Nanobody design against a stress responsive alpha-beta barrel domain protein from Puniceicoccales

Target sequence: MLVHTVLFWLNKDVDGPGQTDFRIALESLKSIETAEAVYIGVPAPTEERPVVDTSYDFALTCIFKSIADHDAYQDHPIHHQFLAENKEKFKRVKVFDAQ

Starting nanobody, numbered sequentially along the chain: EVQLQESGGGLVQAGGSLRLSCAASGSTSRIKIMGWYRQAPGKQREVVAVITRRGTPNYVDSVKGRFTISRDNAKNTVYLQMNSLKPEDTAVYYCNVLLDSPLYDFEWGKGTLVTVSS

In silico complex, binder last:
């Protein structure tokens, strides 16, 4: 199993409707069948602790059976379109791939 | 950095075929994925097909079996062979590339018009 986690920081000029549009764009990634699971979230209201980083705007967690399924997801036209349409919203992106 | 030039658009009758070409120049070693998008009048631009550096093609469902994307890495050119064309395929077709960069840099062509008459 590969766990693919992506944290997004959006530019300051992305307003409330823009953040809603971004959430919808992330939801479209669920249609890519090579992923076992796709979860989308925002910082949760858990207890504040020094080790908890809540500075990101959105988190995307994808579960893949294999690196090959991850690579197929990355090359999918829907994933390409997500990037092409939303790249201008990214201030910072961090990716963590674990297995 | 990378410049893209589409060609091959035109007017064709339904059931006909066209082949689009998109030549890339400049920093072409940075190209990771090449793609074709289309924009019909009054609609948002949508992806049609993409192809990886190693030549793996991927299509949206509406064109599977009718369109074929290919690339010639020696010429830095991507092609879209469009067969069994329908009036709903009428659009401006755009080439784009995703560059190998930290923040997903894209370059777009200026587009080529495809009109499919009934």
């Amino acid at each position: 199993m590969l766990v693919h986690t992506v944290l997004f920081w959006l530019n300051k000029d992305v307003d409330g409707p823009g953040q809603t549009d971004f959430r919808i764009a992330l939801e479209s990634l669920k249609s890519i069948e090579t992923a076992e699971a796709v979860y989308i979230g925002v910082p949760a209201p858990t207890e504040e602790r020094p080790v908890v980083d809540t500075s990101y705007d959105f988190a995307l967690t994808c579960i893949f059976k294999s690196i090959a399924d991850h690579d197929a997801y990355q090359d999918h036209p829907i994933h390409h379109q997500f990037l092409a349409e939303n790249k201008e919203k990214f201030k910072r992106v961090k990716v963590f791939d674990a297995q | 950095e990378v410049q893209l030039q589409e060609s091959g658009g035109g007017l064709v009758q339904a059931g006909g075929s066209l082949r689009l070409s998109c030549a890339a120049s400049g920093s072409t070693s940075r190209i990771k994925i090449m793609g074709w998008y289309r924009q019909a009048p009054g609609k948002q631009r949508e992806v049609v097909a993409v192809i990886t550096r190693r030549g793996t093609p991927n299509y949206v469902d509406s064109v599977k079996g009718r369109f074929t994307i290919s690339r010639d890495n020696a010429k830095n050119t991507v092609y879209l062979q469009m067969n069994s064309l329908k009036p709903e395929d009428t659009a401006v077709y755009y080439c784009n590339v995703l560059l190998d960069s930290p923040l997903y840099d894209f370059e777009w062509g200026k587009g080529t018009l495809v009109t499919v008459s009934s």

All structures and binding outcomes here are computed predictions, and none comes from an experiment.

The first variant combines L98->V and Y104->L in the binder's CDR3 and shows a large predicted loss against the starting design, the initial baseline. Originally L98 rests against the target's H80, and Y104 against its L83 and F90. The variant has no reliable modelled pose. Both substitutions shrink a side chain and may leave gaps, but their effects cannot be separated.

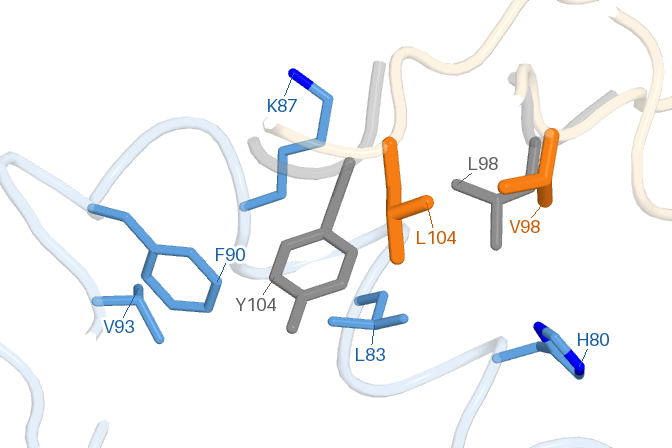
L98->V and Y104->L near target H80, L83 and F90, with old side chains in gray, new ones in orange and target residues in blue. Dashes in these pictures mark polar contacts in a single prediction; the discussion ignores those that don't recur across predictions.

With I33->N in CDR1, predicted affinity is about the same. Isoleucine packs against target H80, whereas the polar asparagine only grazes H80 and D75. The isoleucine contact apparently contributes little, and the baseline stays.

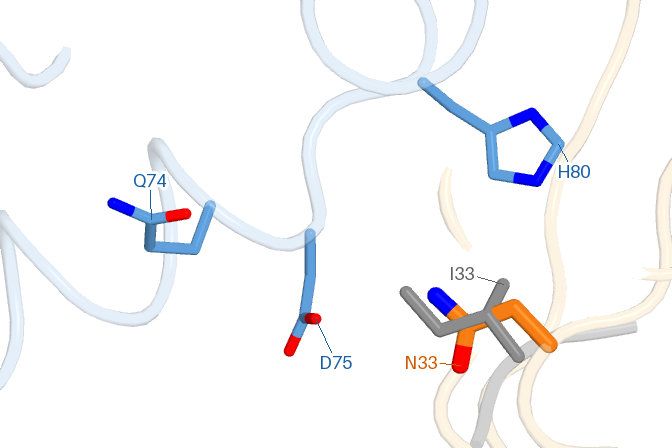
I33->N beside target Q74, D75 and H80.

L103->Q in CDR3 makes no appreciable difference in silico and is not kept. Leucine and glutamine both just brush target K87, consistent with a peripheral position. The binder's Y104 picks up contact with K87, without evident benefit.

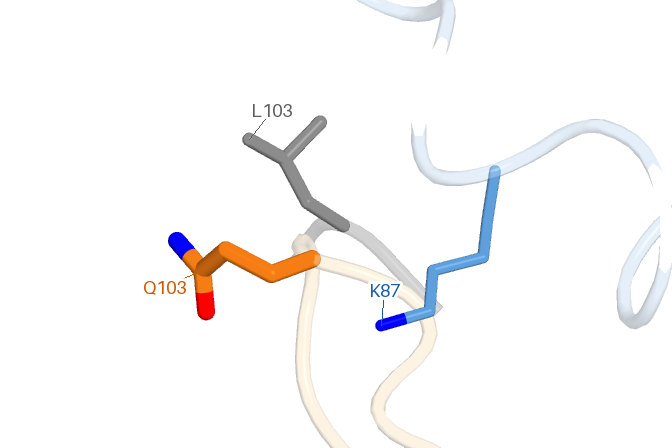
L103->Q beside target K87.

I33->M is predicted to bind more tightly. Methionine keeps the contact with target H80 and extends to D75, while the binder's framework residue Y37 gains a hydrogen bond to the H80 backbone and packing against target A84. The longer, flexible side chain probably fills this space better than isoleucine or asparagine. This variant becomes the baseline.

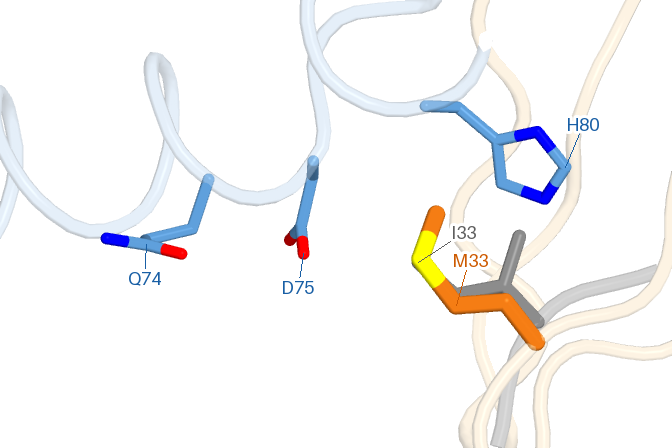
I33->M beside target Q74, D75 and H80.

Together, D100->T and D105->K in CDR3 are predicted to diminish binding sharply. Position 100 has no lasting target contact with either side chain. D105, however, forms a salt bridge with target K87, which the new lysine hardly reaches. Replacing an attraction with like charges is the likelier cause, though D100->T may contribute. Neither is kept.

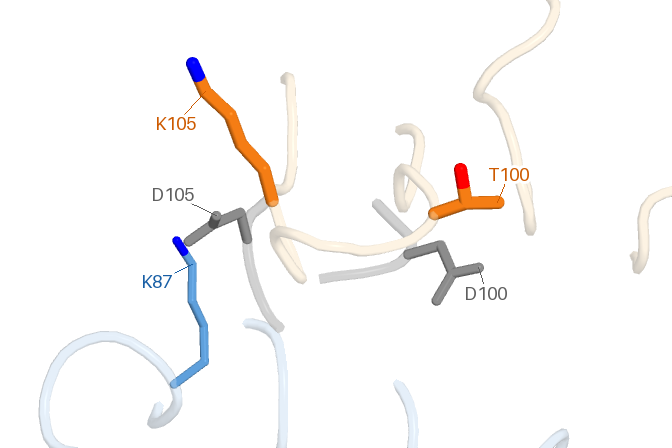
D100->T and D105->K, with target K87.

The pair D105->L and F106->E underperforms badly in silico and is dropped. In the baseline, binder D105 pairs with target K87, and neighboring F106 lies against target H80, L83 and A84. The variant cannot be placed on the target with confidence, plausibly because it both removes the acid from 105 and puts a charge on a largely nonpolar patch.

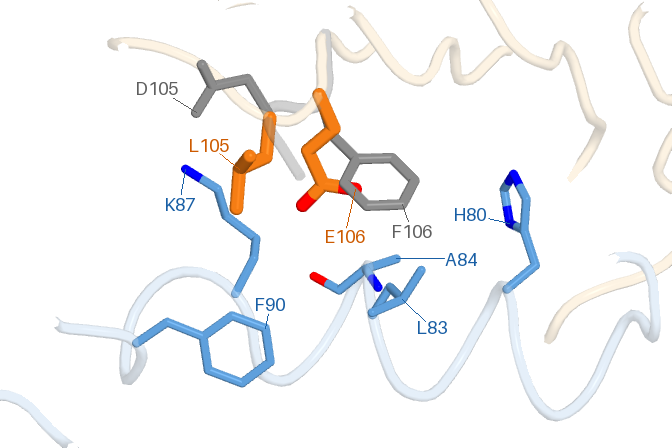
D105->L and F106->E laid onto the earlier design's pose, with target H80, L83, A84 and K87.

For D105->S alone, predicted affinity is lower. The short, neutral serine makes only marginal contact with target K87 and cannot form the salt bridge. This single substitution suggests that the charge pair itself matters, and aspartate stays.

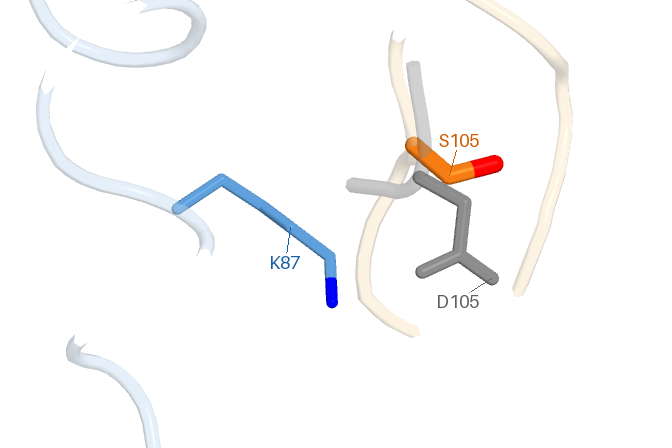
D105->S beside target K87.

N58->E in CDR2 also gives a predicted loss. Asparagine hydrogen-bonds to the backbone of target D75 and packs against P77, while glutamate keeps only the packing. Glutamate lacks the amide's hydrogen-bond donor and brings negative charge near an aspartate, either of which could account for the result. N58 is retained.

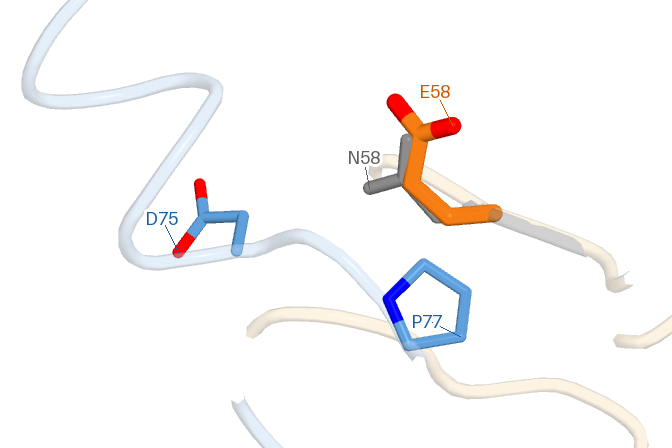
N58->E beside target D75 and P77.

The F106->L variant is predicted to bind far more weakly. Phenylalanine covers target H80, L83 and A84, but with leucine no dependable pose emerges. Since leucine is also hydrophobic, the patch seems to need the size or flat shape of the ring. The baseline is unchanged.

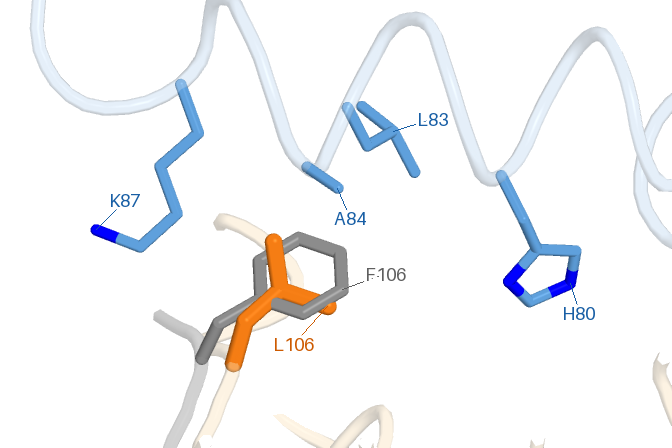
F106->L beside target H80, L83, A84 and K87.

Combining D105->K with F106->E produces a large predicted loss and is not carried forward. The binder gives up both the aspartate that pairs with target K87 and the ring that covers H80, L83 and A84, and its placement becomes uncertain. An acid at 106 evidently does not compensate, in keeping with the single substitutions at these positions.

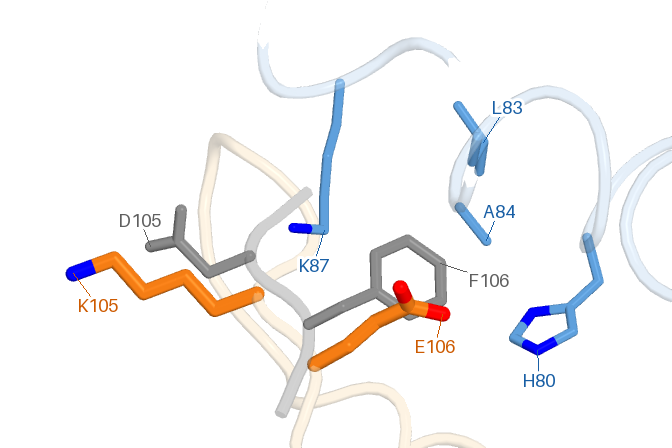
D105->K and F106->E beside target H80, L83, A84 and K87.

A variant with T52->G and Y59->M in CDR2 outperforms the baseline by a wide margin in silico. Glycine gives up threonine's packing against target D75, and position 59 only skims target P77 as either tyrosine or methionine. The new contacts arise nearby: binder R54 packs against target D71 and forms a salt bridge with it, and binder V60 meets P77. Glycine may let the loop settle differently, but neither substitution is tested alone, and the contacts do not fully explain the gain. Both enter the baseline.

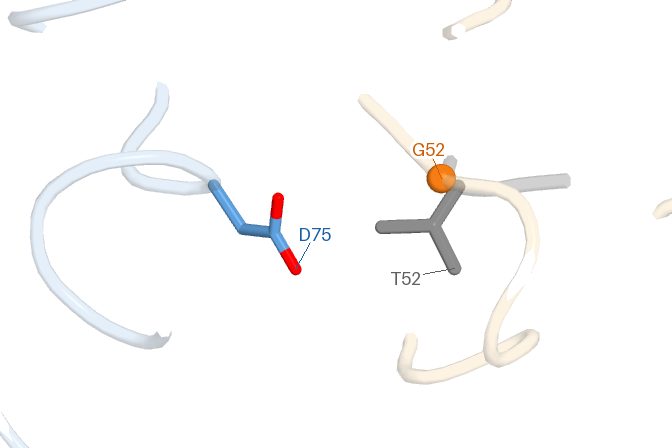
T52->G beside target D75.

L98->T is predicted to diminish binding greatly. In this baseline, leucine only lightly touches target H80 and L83. Threonine hydrogen-bonds to H80, as does binder N96, yet binder Y37 loses its bond to the H80 backbone and its contact with A84, and R54 no longer packs against D71. Leucine may therefore support the surrounding interface in a way that a shorter, branched side chain cannot, which would also fit the earlier variant containing valine. L98 stays.

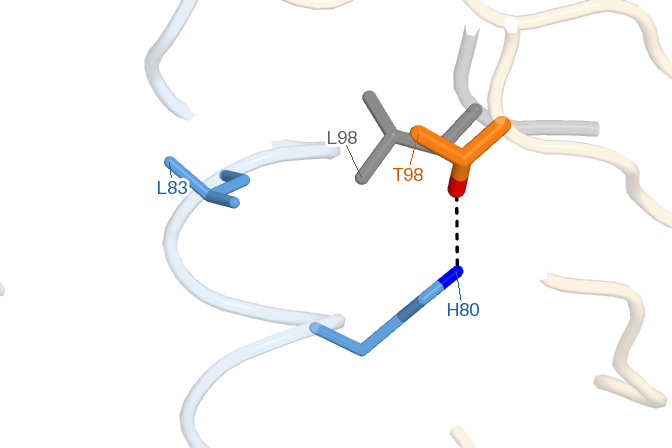
L98->T beside target H80 and L83.

With R54->K in CDR2 and L103->W in CDR3, the binder is predicted to bind more weakly. Lysine holds no stable target contact, so arginine's packing and salt bridge with D71 disappear. Leucine at 103 lightly touches target K87, F90, K91 and R92, while the bulkier tryptophan grazes only K87. This variant alone cannot assign the loss, and both substitutions are set aside.

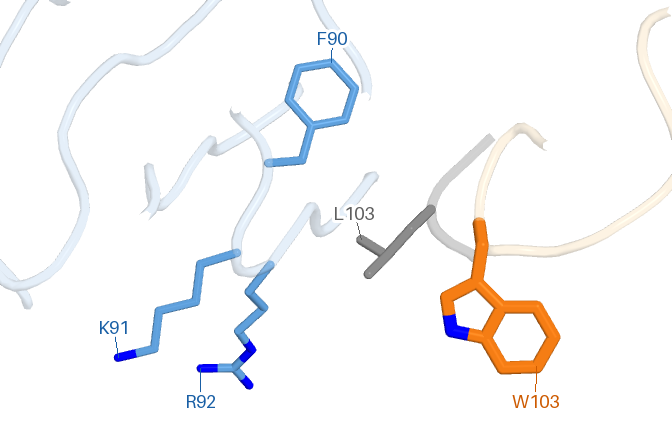
L103->W near target F90, K91 and R92.

Predicted affinity is much lower for Y104->W with F106->V. Tryptophan preserves tyrosine's contacts with target L83, F90 and V93, but valine at 106 keeps only A84 and K87, losing H80 and L83. Binder L98 now packs against those two, Y37 loses contact with A84, and R54 switches its salt bridge from target D71 to D75. Given the F106->L result, the missing ring is the likely cause, although tryptophan may share responsibility. The baseline holds.

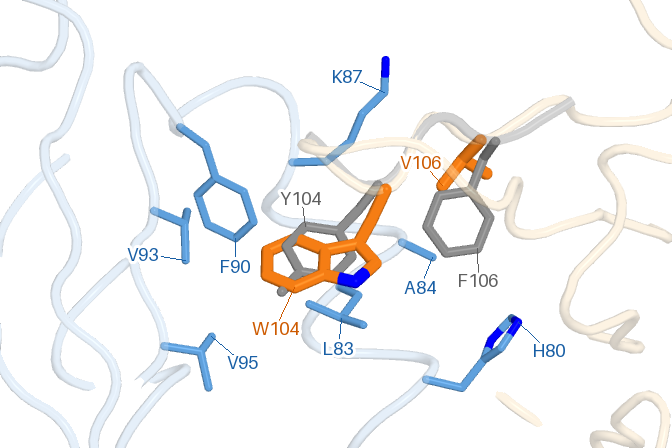
Y104->W and F106->V beside target H80, L83, A84, K87, F90 and V93.

On its own, R54->K leaves predicted affinity essentially level. Lysine makes only faint contact with target D71, so arginine's salt bridge appears dispensable and is unlikely to explain the earlier CDR2 gain by itself. The loss with R54->K and L103->W then points to the tryptophan or to the combination. R54 is kept.

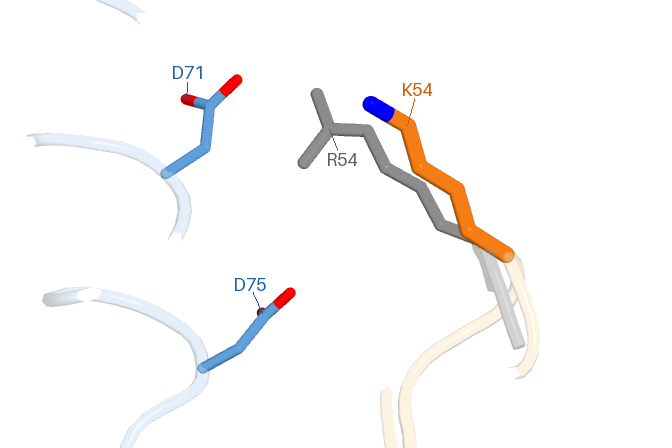
R54->K beside target D71 and D75.

Y104->F performs on a par with the baseline in silico. Phenylalanine sits against target L83, F90 and V93 just as tyrosine does, suggesting that the ring provides the useful contact and the hydroxyl adds little. Tyrosine remains.

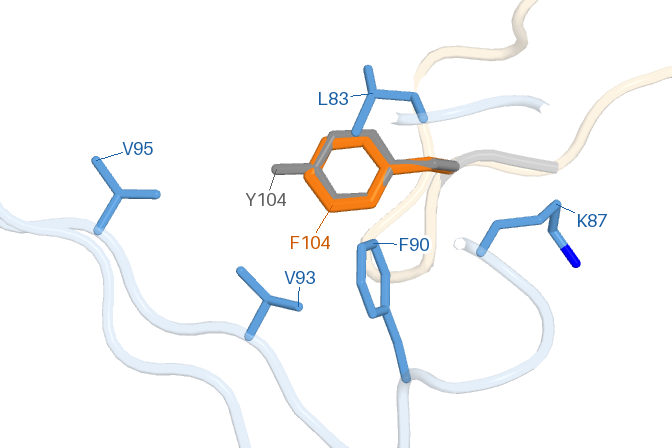
Y104->F beside target L83, F90 and V93.

The best design carries I33->M, T52->G and Y59->M. It shows a large predicted gain over the starting nanobody, and its interface is modelled with confidence.

Final sequence: EVQLQESGGGLVQAGGSLRLSCAASGSTSRIKMMGWYRQAPGKQREVVAVIGRRGTPNMVDSVKGRFTISRDNAKNTVYLQMNSLKPEDTAVYYCNVLLDSPLYDFEWGKGTLVTVSS

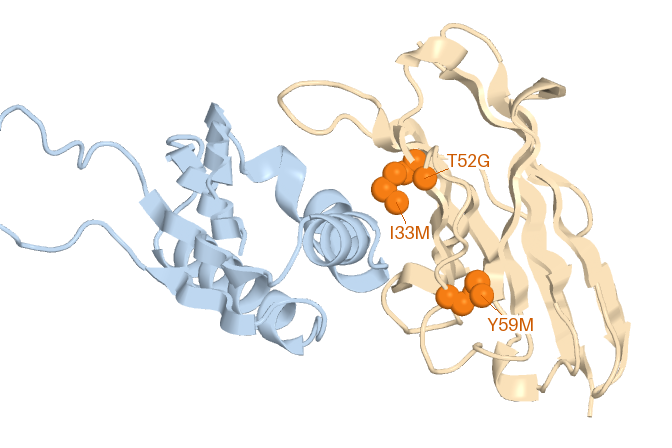
The final complex, with the target in pale blue, the binder in pale orange and side chains that differ from the start as orange spheres.

Against this target, the predictions favor a binder that covers the helical surface around H80, L83 and A84 and reaches the adjoining F90 and V93. In the binder's CDR3, that means phenylalanine at 106, an aromatic ring at 104 (tyrosine or phenylalanine), leucine at 98, and aspartate at 105 to pair with target K87. Toward target D75, they favor methionine at binder position 33, asparagine at 58 for its backbone hydrogen bond, and glycine at 52 together with methionine at 59. Binder residues Y37, V47, V50, V60 and W108 complete the modelled interface along target P77, H80, Q81 and A84, though none is varied here.

The binder tolerates lysine at 54 or glutamine at 103 individually. The predictions argue against smaller or charged side chains at 106, shorter ones at 98, removing or reversing the charge at 105, glutamate at 58, and tryptophan at 103 alongside lysine at 54. They also caution against judging a substitution by one polar contact, since a new hydrogen bond can accompany a large predicted loss and a salt bridge can vanish with little effect.